# Side-chain replacements in a minibinder against an Inovirus-type Gp2 protein

The starting design was a 79-residue minibinder that lay with its second and third helices against an Inovirus-type Gp2 protein from Enterobacteriaceae.

Target sequence: MHQLITTEMFLPEPGALRRFVQQAVDHWPRLLVIHFTLHSGTENIPKQQINAFYEAVYHRIHDHTIPRCNVGQPSPPVLLRWLWEKQGGAAVRCLLMMNQNLFCHACYERRSGEGYAQLADLLRSAWGTVCGEGQCETDSCFQVERTVTPAGDCRYEELKMVALSFILPVVAGITR

Starting binder sequence: MRVDEKDIKKIVKEFMKFLKEKGLADKLSKEELKYISKLLYKFLKYVVREKGGNVSLEDIIEALERTYKAAKRIIEDKQ

Co-folded model of the target and the binder:
Amino acid sequence: MHQLITTEMFLPEPGALRRFVQQAVDHWPRLLVIHFTLHSGTENIPKQQINAFYEAVYHRIHDHTIPRCNVGQPSPPVLLRWLWEKQGGAAVRCLLMMNQNLFCHACYERRSGEGYAQLADLLRSAWGTVCGEGQCETDSCFQVERTVTPAGDCRYEELKMVALSFILPVVAGITR
Amino acid sequence: MRVDEKDIKKIVKEFMKFLKEKGLADKLSKEELKYISKLLYKFLKYVVREKGGNVSLEDIIEALERTYKAAKRIIEDKQ
């Protein structure tokens, strides 16, 4: 079993948040973004449970890549970046970013509704493992493509809008 | 106080009207206004669910303040 190494950080102000998001956009030419909410049905979701959730997500995405690698489908390294915030005690709002190629049939596929559904199911399953009968509600899932023009992908503006809506200081995480 | 789905929608509508009155709505795109509306709706929906429909005024004010701060940050990013 591979040992997951994650780093938690606090992004104290909008500039730090913008830089965190920009690093993801700069690193992956085709960035997959999923915005979702975790629900427990209790009044409180402890931080340890959120950390366990992201560990479960990493392992499930890793397992997802194994059969893909065997048949020559895109299987880039599993590198994840996320933001999360509590909405009271029983709900956690999350933003997760990764290489789009983890969930497409070919490197040139622009958008994959099947891939988005697979990721949404994977997140729901990961949360179910951590929180029993908890719910995971997908708010949006989209791709950001790096462009060379100022009139680039309008999805980048959507990513910024969603990220800036998180409460500061915002909790962020990465896999190494 | 008892808050249901109709009350949540009314609160969101009044908040969006408030943004217009403050001159902030003019600084946001149609897509951004829609997102902000949805954001507030979800904040209220989740706190109402957590409290079994019986929320305090403080709970509602917190949701409004969080959403207002988000709107202002989105506006400031455009500068």

All structures and binding outcomes described here were computed, and none was measured.

Binder residues E32 and Y35 of helix 2, with A70 and I74 of helix 3, gathered around M161 and S165 on a target helix. Farther along helix 2, K42, Y46 and R49 faced target strands bearing T37, H39, E137 and D139. On helix 3, R73 hydrogen-bonded to the target backbone, and D77 formed salt bridges with target R18 and K160.

Each candidate was made from, and compared with, the best design up to that point, called the template.

## 1. Y35->N and L39->Y

In terms of predicted binding, Y35->N with L39->Y was a large step backward from the template. On helix 2, Y35 had rested against target H35, M161, V162 and S165 and hydrogen-bonded to R93 and S165, while binder L39 only grazed those last residues. The candidate adopted a different pose, with Y39 against target L11 and N35 just reaching target F10 and L11. Either losing the ring at 35 or adding one at 39 could have displaced it.

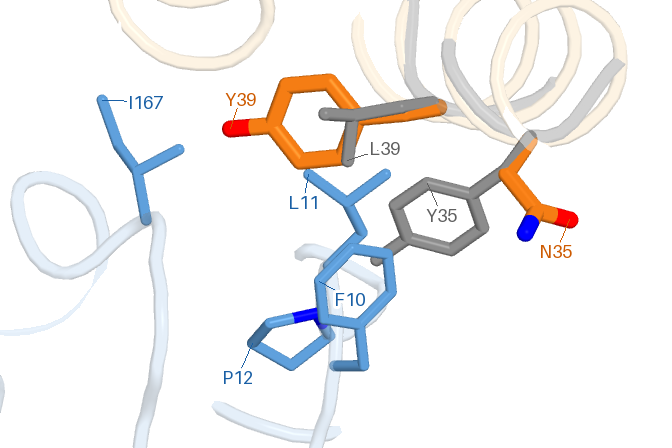
Y35->N and L39->Y near target F10, L11, P12 and I167, with the old binder laid onto the new pose, old side chains in gray, new ones in orange and target residues in blue. Dashes in these pictures mark polar contacts in a single prediction; a bond that most other predictions lack is treated as absent in the text.

## 2. L39->V

Introducing L39->V into the binder sharply decreased its predicted affinity. Although leucine had only brushed target R93 and S165, the valine candidate could not be placed reliably. Valine is shorter and less suited to a helix, so it may have unsettled helix 2; the contacts alone did not explain the loss.

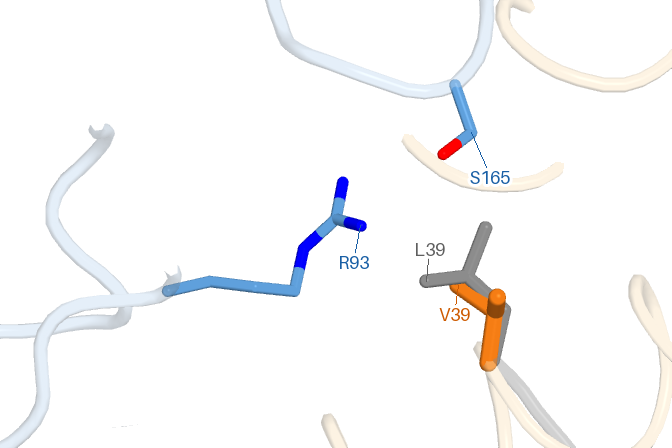
L39->V, overlaid on the template's pose, beside target R93 and S165.

## 3. I74->L

The sequence containing I74->L was predicted to bind the target far more loosely. I74, on helix 3, had leaned on target M161, and with leucine no dependable binding mode emerged. These residues share size and hydrophobicity but branch differently, which suggested that shape mattered here.

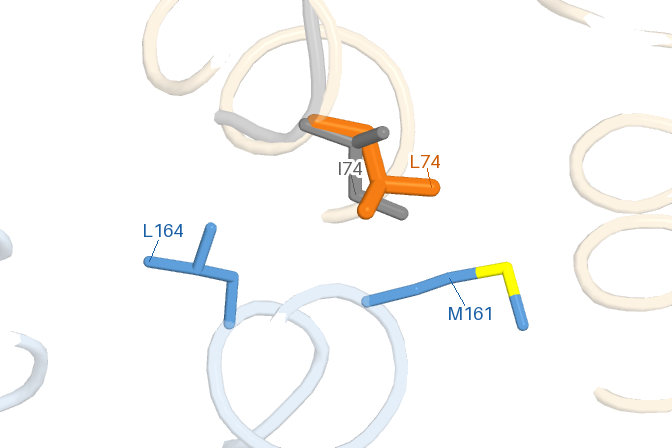
I74->L, overlaid on the template's pose, beside target M161 and L164.

## 4. Y46->D

The Y46->D variant's computed affinity for the target increased, and it became the template. On helix 2, Y46 had lain against target T37, H39, Q87 and A91 and hydrogen-bonded to E137. Aspartate gave up those contacts and put a negative charge near that same glutamate, which should be unfavorable.

The benefit may have come from the helix resettling without the bulky ring. Binder L39 now met target S165, binder K42 hydrogen-bonded to target T37, and binder F43 moved from target Q87 to R93. In exchange, binder Y35 lost its hydrogen bond to target R93, and binder E50 left target G88.

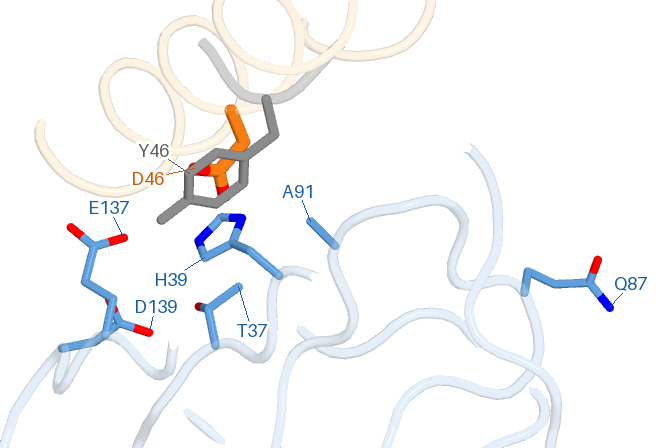
Y46->D among target T37, H39, Q87, A91, E137 and D139.

## 5. L39->E

The L39->E variant of the binder lost much of its modelled affinity. In the new template L39 sat against target S165, whereas glutamate yielded no credible complex. A charge partly shielded from water at this position was probably costly.

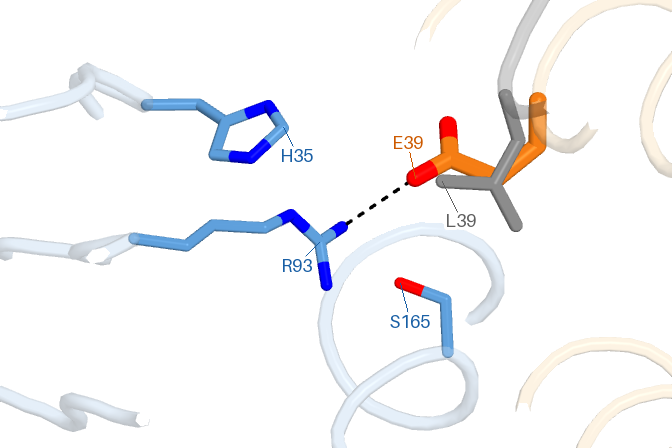
L39->E near target H35, R93 and S165.

## 6. L39->S

With L39->S swapped in, the design ended up a weaker binder in the prediction. Serine lost leucine's contact with target S165 and found no lasting substitute. Binder F43 slipped from target R93 back to Q87, and binder R73 left target L168, although binder Y35 regained its hydrogen bond to target R93. This partial reversal of the arrangement in candidate 4 suggested that leucine helped hold helix 2 in place.

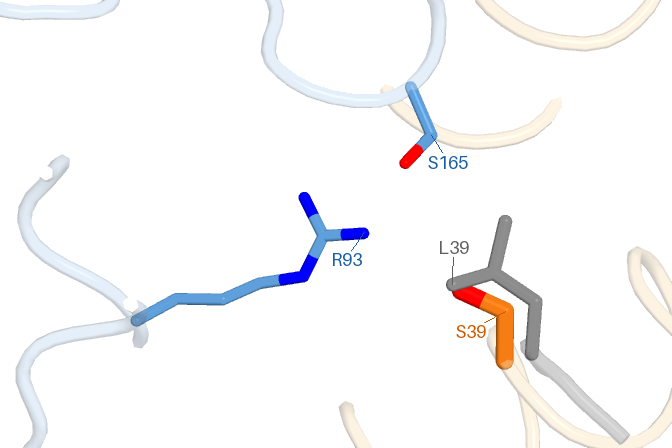
L39->S beside target R93 and S165.

## 7. I74->R

For expected binding, I74->R was a major setback relative to the template. Isoleucine had been touching target M161 and L164, and the arginine candidate had no well-defined position on the target. A long, charged side chain was probably a poor match for this nonpolar patch, particularly with target K160 nearby.

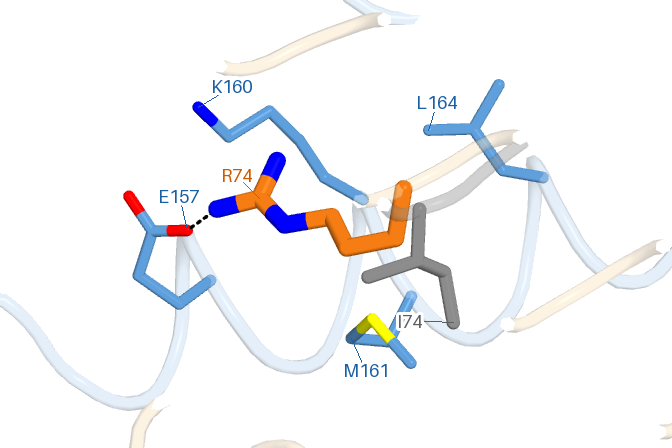
I74->R near target E157, K160, M161 and L164.

## 8. D77->Q

Introducing D77->Q near the end of helix 3 greatly decreased the binder's predicted affinity. Glutamine kept the contact with target L164 but lost aspartate's salt bridges to target R18 and K160. Elsewhere, binder K42 lost its salt bridge to target E137, and binder R73 parted from target L168. The neutral amide apparently offered too little in return for the lost charge pairing.

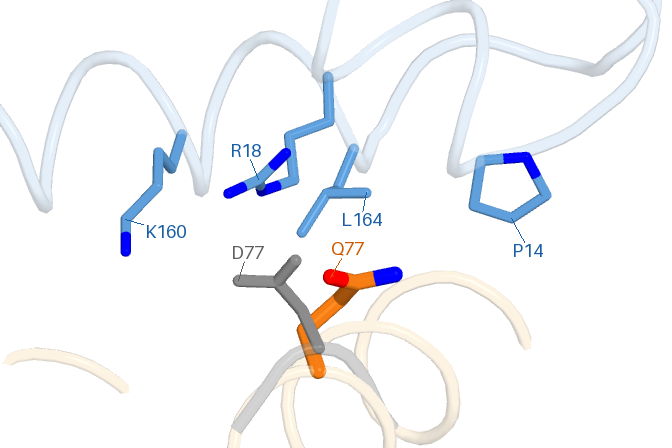
D77->Q among target P14, R18, K160 and L164.

## 9. R73->Y

The sequence containing R73->Y bound the target much more loosely, as modelled. From helix 3, arginine had stretched across target P14, L164 and L168 and hydrogen-bonded to the backbone of L164 and F166. With tyrosine, the binder's placement became uncertain. A rigid ring with a lone hydroxyl probably could not reproduce arginine's flexible reach and hydrogen bonding.

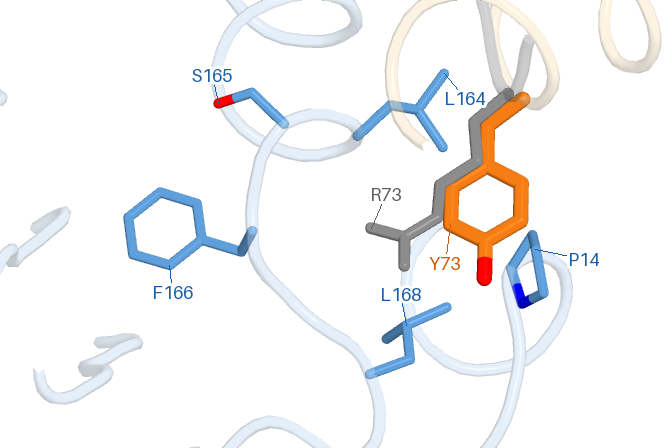
R73->Y near target P14, L164, S165, F166 and L168.

## 10. E32->S

The E32->S variant's predicted affinity for the target decreased. E32, early in helix 2, had rested on target M161, which serine scarcely reached, so glutamate's length may have mattered more than its charge. Binder D46 and E50 gained hydrogen bonds to target Q87 and H39, respectively. However, binder K42 lost its salt bridge to target E137, binder R73 left target L168, and binder D77 approached the like charge of target E157.

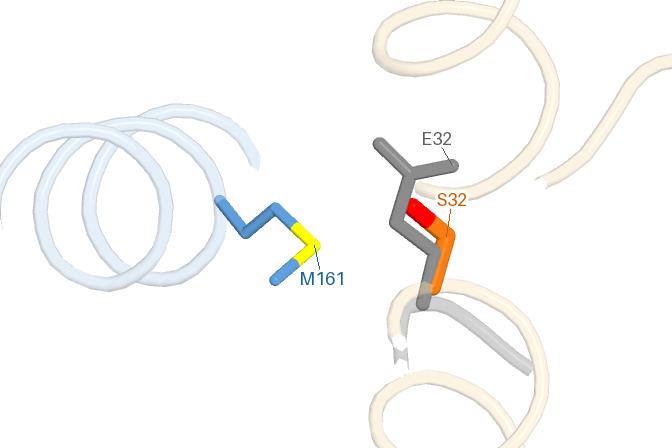
E32->S beside target M161.

## 11. K42->R and D77->Y

The variant carrying K42->R and D77->Y lost a great deal of computed affinity. K42 had hydrogen-bonded to target T37 and paired with E137 and D139, while binder D77 had paired with target R18 and K160. No reliable complex was obtained. Arginine kept the charge but changed its geometry, and tyrosine removed a charge while adding bulk; their effects could not be separated.

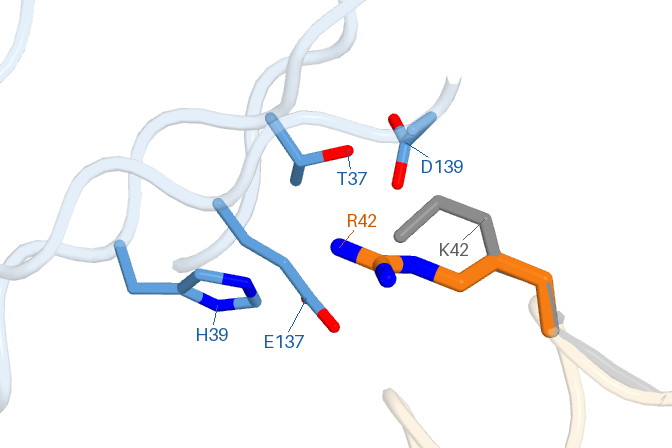
K42->R, overlaid on the template's pose, near target T37, H39, E137 and D139.

## 12. Y35->E

Swapping in Y35->E gave what was predicted to be a far weaker binder. Tyrosine had covered target M161, V162 and S165 and hydrogen-bonded to S165, but the glutamate candidate settled into no convincing pose. A carboxylate presumably could not stand in for a broad ring on this largely nonpolar surface.

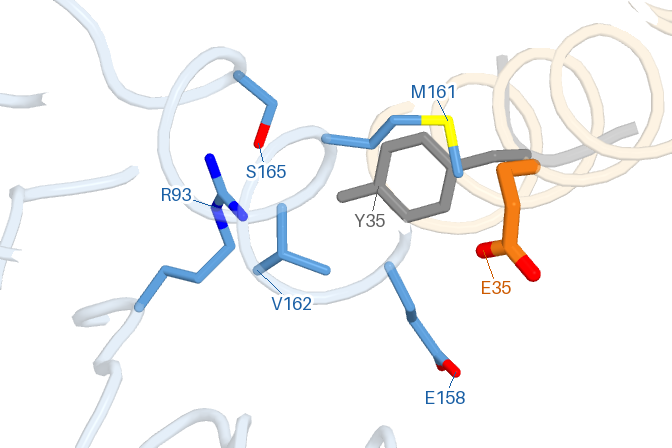
Y35->E near target R93, E158, M161, V162 and S165.

## 13. I74->F and D77->F

In terms of predicted binding, I74->F with D77->F was an improvement, and both replacements joined D46 in the template. F74 kept isoleucine's contacts with target M161 and L164. F77 surrendered the salt bridges to target R18 and K160, but spread over P14, G15 and L164 and made a backbone hydrogen bond with K160.

The salt bridges were thus dispensable in this combination, perhaps because the rings supplied nonpolar packing that glutamine in candidate 8 had not. Neither replacement was tested alone, so the gain belonged to the pair.

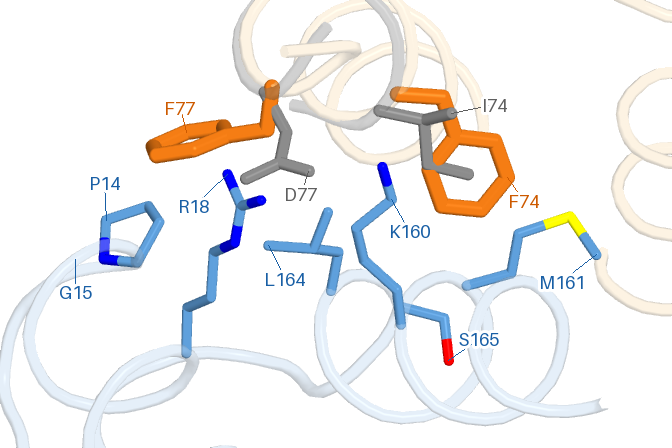
I74->F and D77->F among target P14, G15, R18, K160, M161, L164 and S165.

## 14. K42->Q and F77->M

Introducing K42->Q and F77->M steeply decreased the binder's expected affinity. K42 had hydrogen-bonded to target T37, lain against R93 and formed salt bridges with E137 and D139; glutamine merely skimmed D139. Binder M77 retained target P14 and L164 and added R18, but lost G15 and the backbone hydrogen bond with K160. The missing positive charge at 42 was a plausible cause, though the methionine may also have contributed.

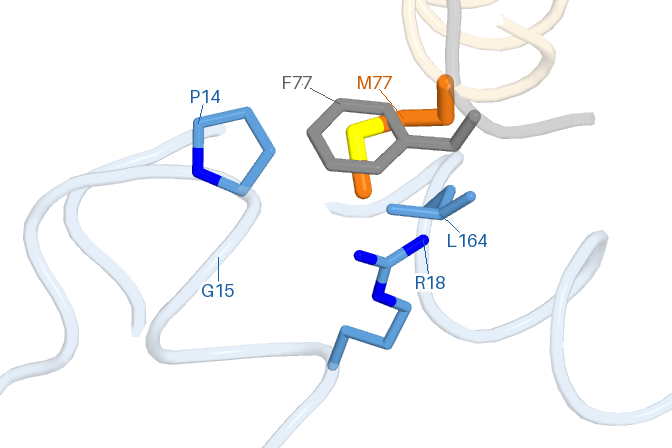
F77->M beside target P14, G15, R18 and L164.

## 15. K42->F and F74->Y

The sequence containing K42->F and F74->Y was computed to bind far more loosely. It could not be positioned on the target with any certainty. Phenylalanine at 42 removed the partner of target E137 and D139, while tyrosine at 74 added a polar hydroxyl to a ring that had faced target M161 and L164. Either change, or both, could have been responsible.

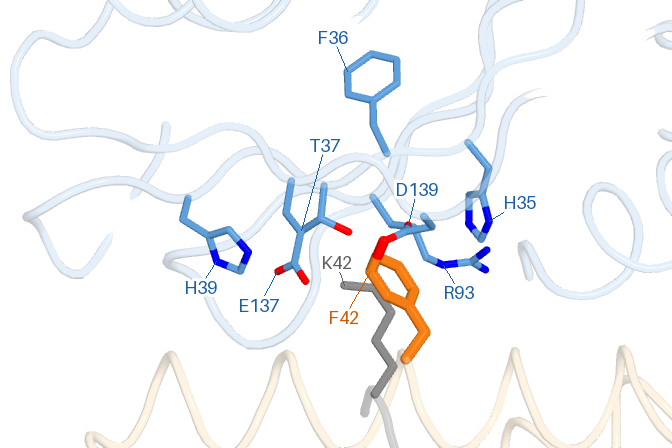
K42->F near target H35, F36, T37, H39, R93, E137 and D139.

## 16. Y35->F

The Y35->F variant's predicted affinity for the target increased, and it became the template. Phenylalanine stayed against target M161 and V162 and exchanged tyrosine's hydrogen bond to S165 for a packing contact. Binder K45 also gained a salt bridge to target E137. Taken with the asparagine and glutamate candidates, this suggested that position 35 depended on its ring and did not need the hydroxyl.

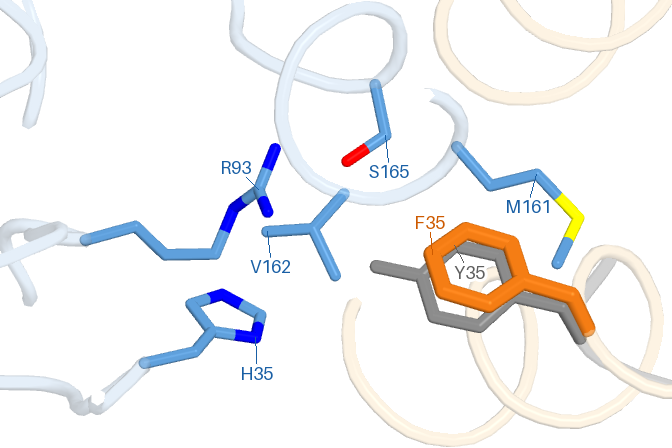
Y35->F among target H35, R93, M161, V162 and S165.

## The best design

Candidate 16 was the best overall, combining Y35->F, Y46->D, I74->F and D77->F. It was predicted to bind far better than the starting design, and its interface was modelled with confidence.

Final binder sequence: MRVDEKDIKKIVKEFMKFLKEKGLADKLSKEELKFISKLLYKFLKDVVREKGGNVSLEDIIEALERTYKAAKRFIEFKQ

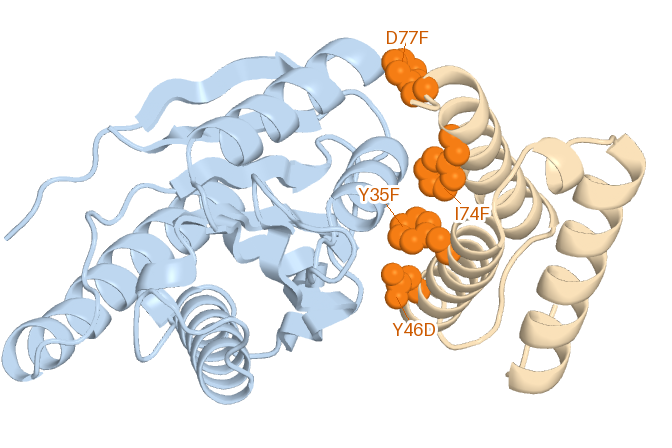
The whole final complex, with the target in pale blue, the binder in pale orange and side chains that differ from the start as orange spheres.

## What the predictions favored

Around target M161, V162, L164 and S165, the predictions favored hydrophobic binder side chains of particular shapes: phenylalanine at 35, leucine at 39, and phenylalanines together at 74 and 77, the latter extending to target P14 and G15. Beside this patch, they favored glutamate over serine at binder position 32, and arginine at 73 to reach the target backbone.

Opposite the acidic target residues E137 and D139, the favored arrangement had lysines at binder positions 42 and 45, although 42 was only replaced alongside other positions and 45 was never varied. At binder position 46, aspartate was preferred to tyrosine, probably for its smaller size rather than its charge.

The predictions argued against glutamate at binder positions 35 and 39, serine at 39, tyrosine at 73, arginine at 74, and removing the charge at 77 without adding packing. Even conservative replacements called for caution, since L39->V and I74->L each caused a large predicted loss of binding.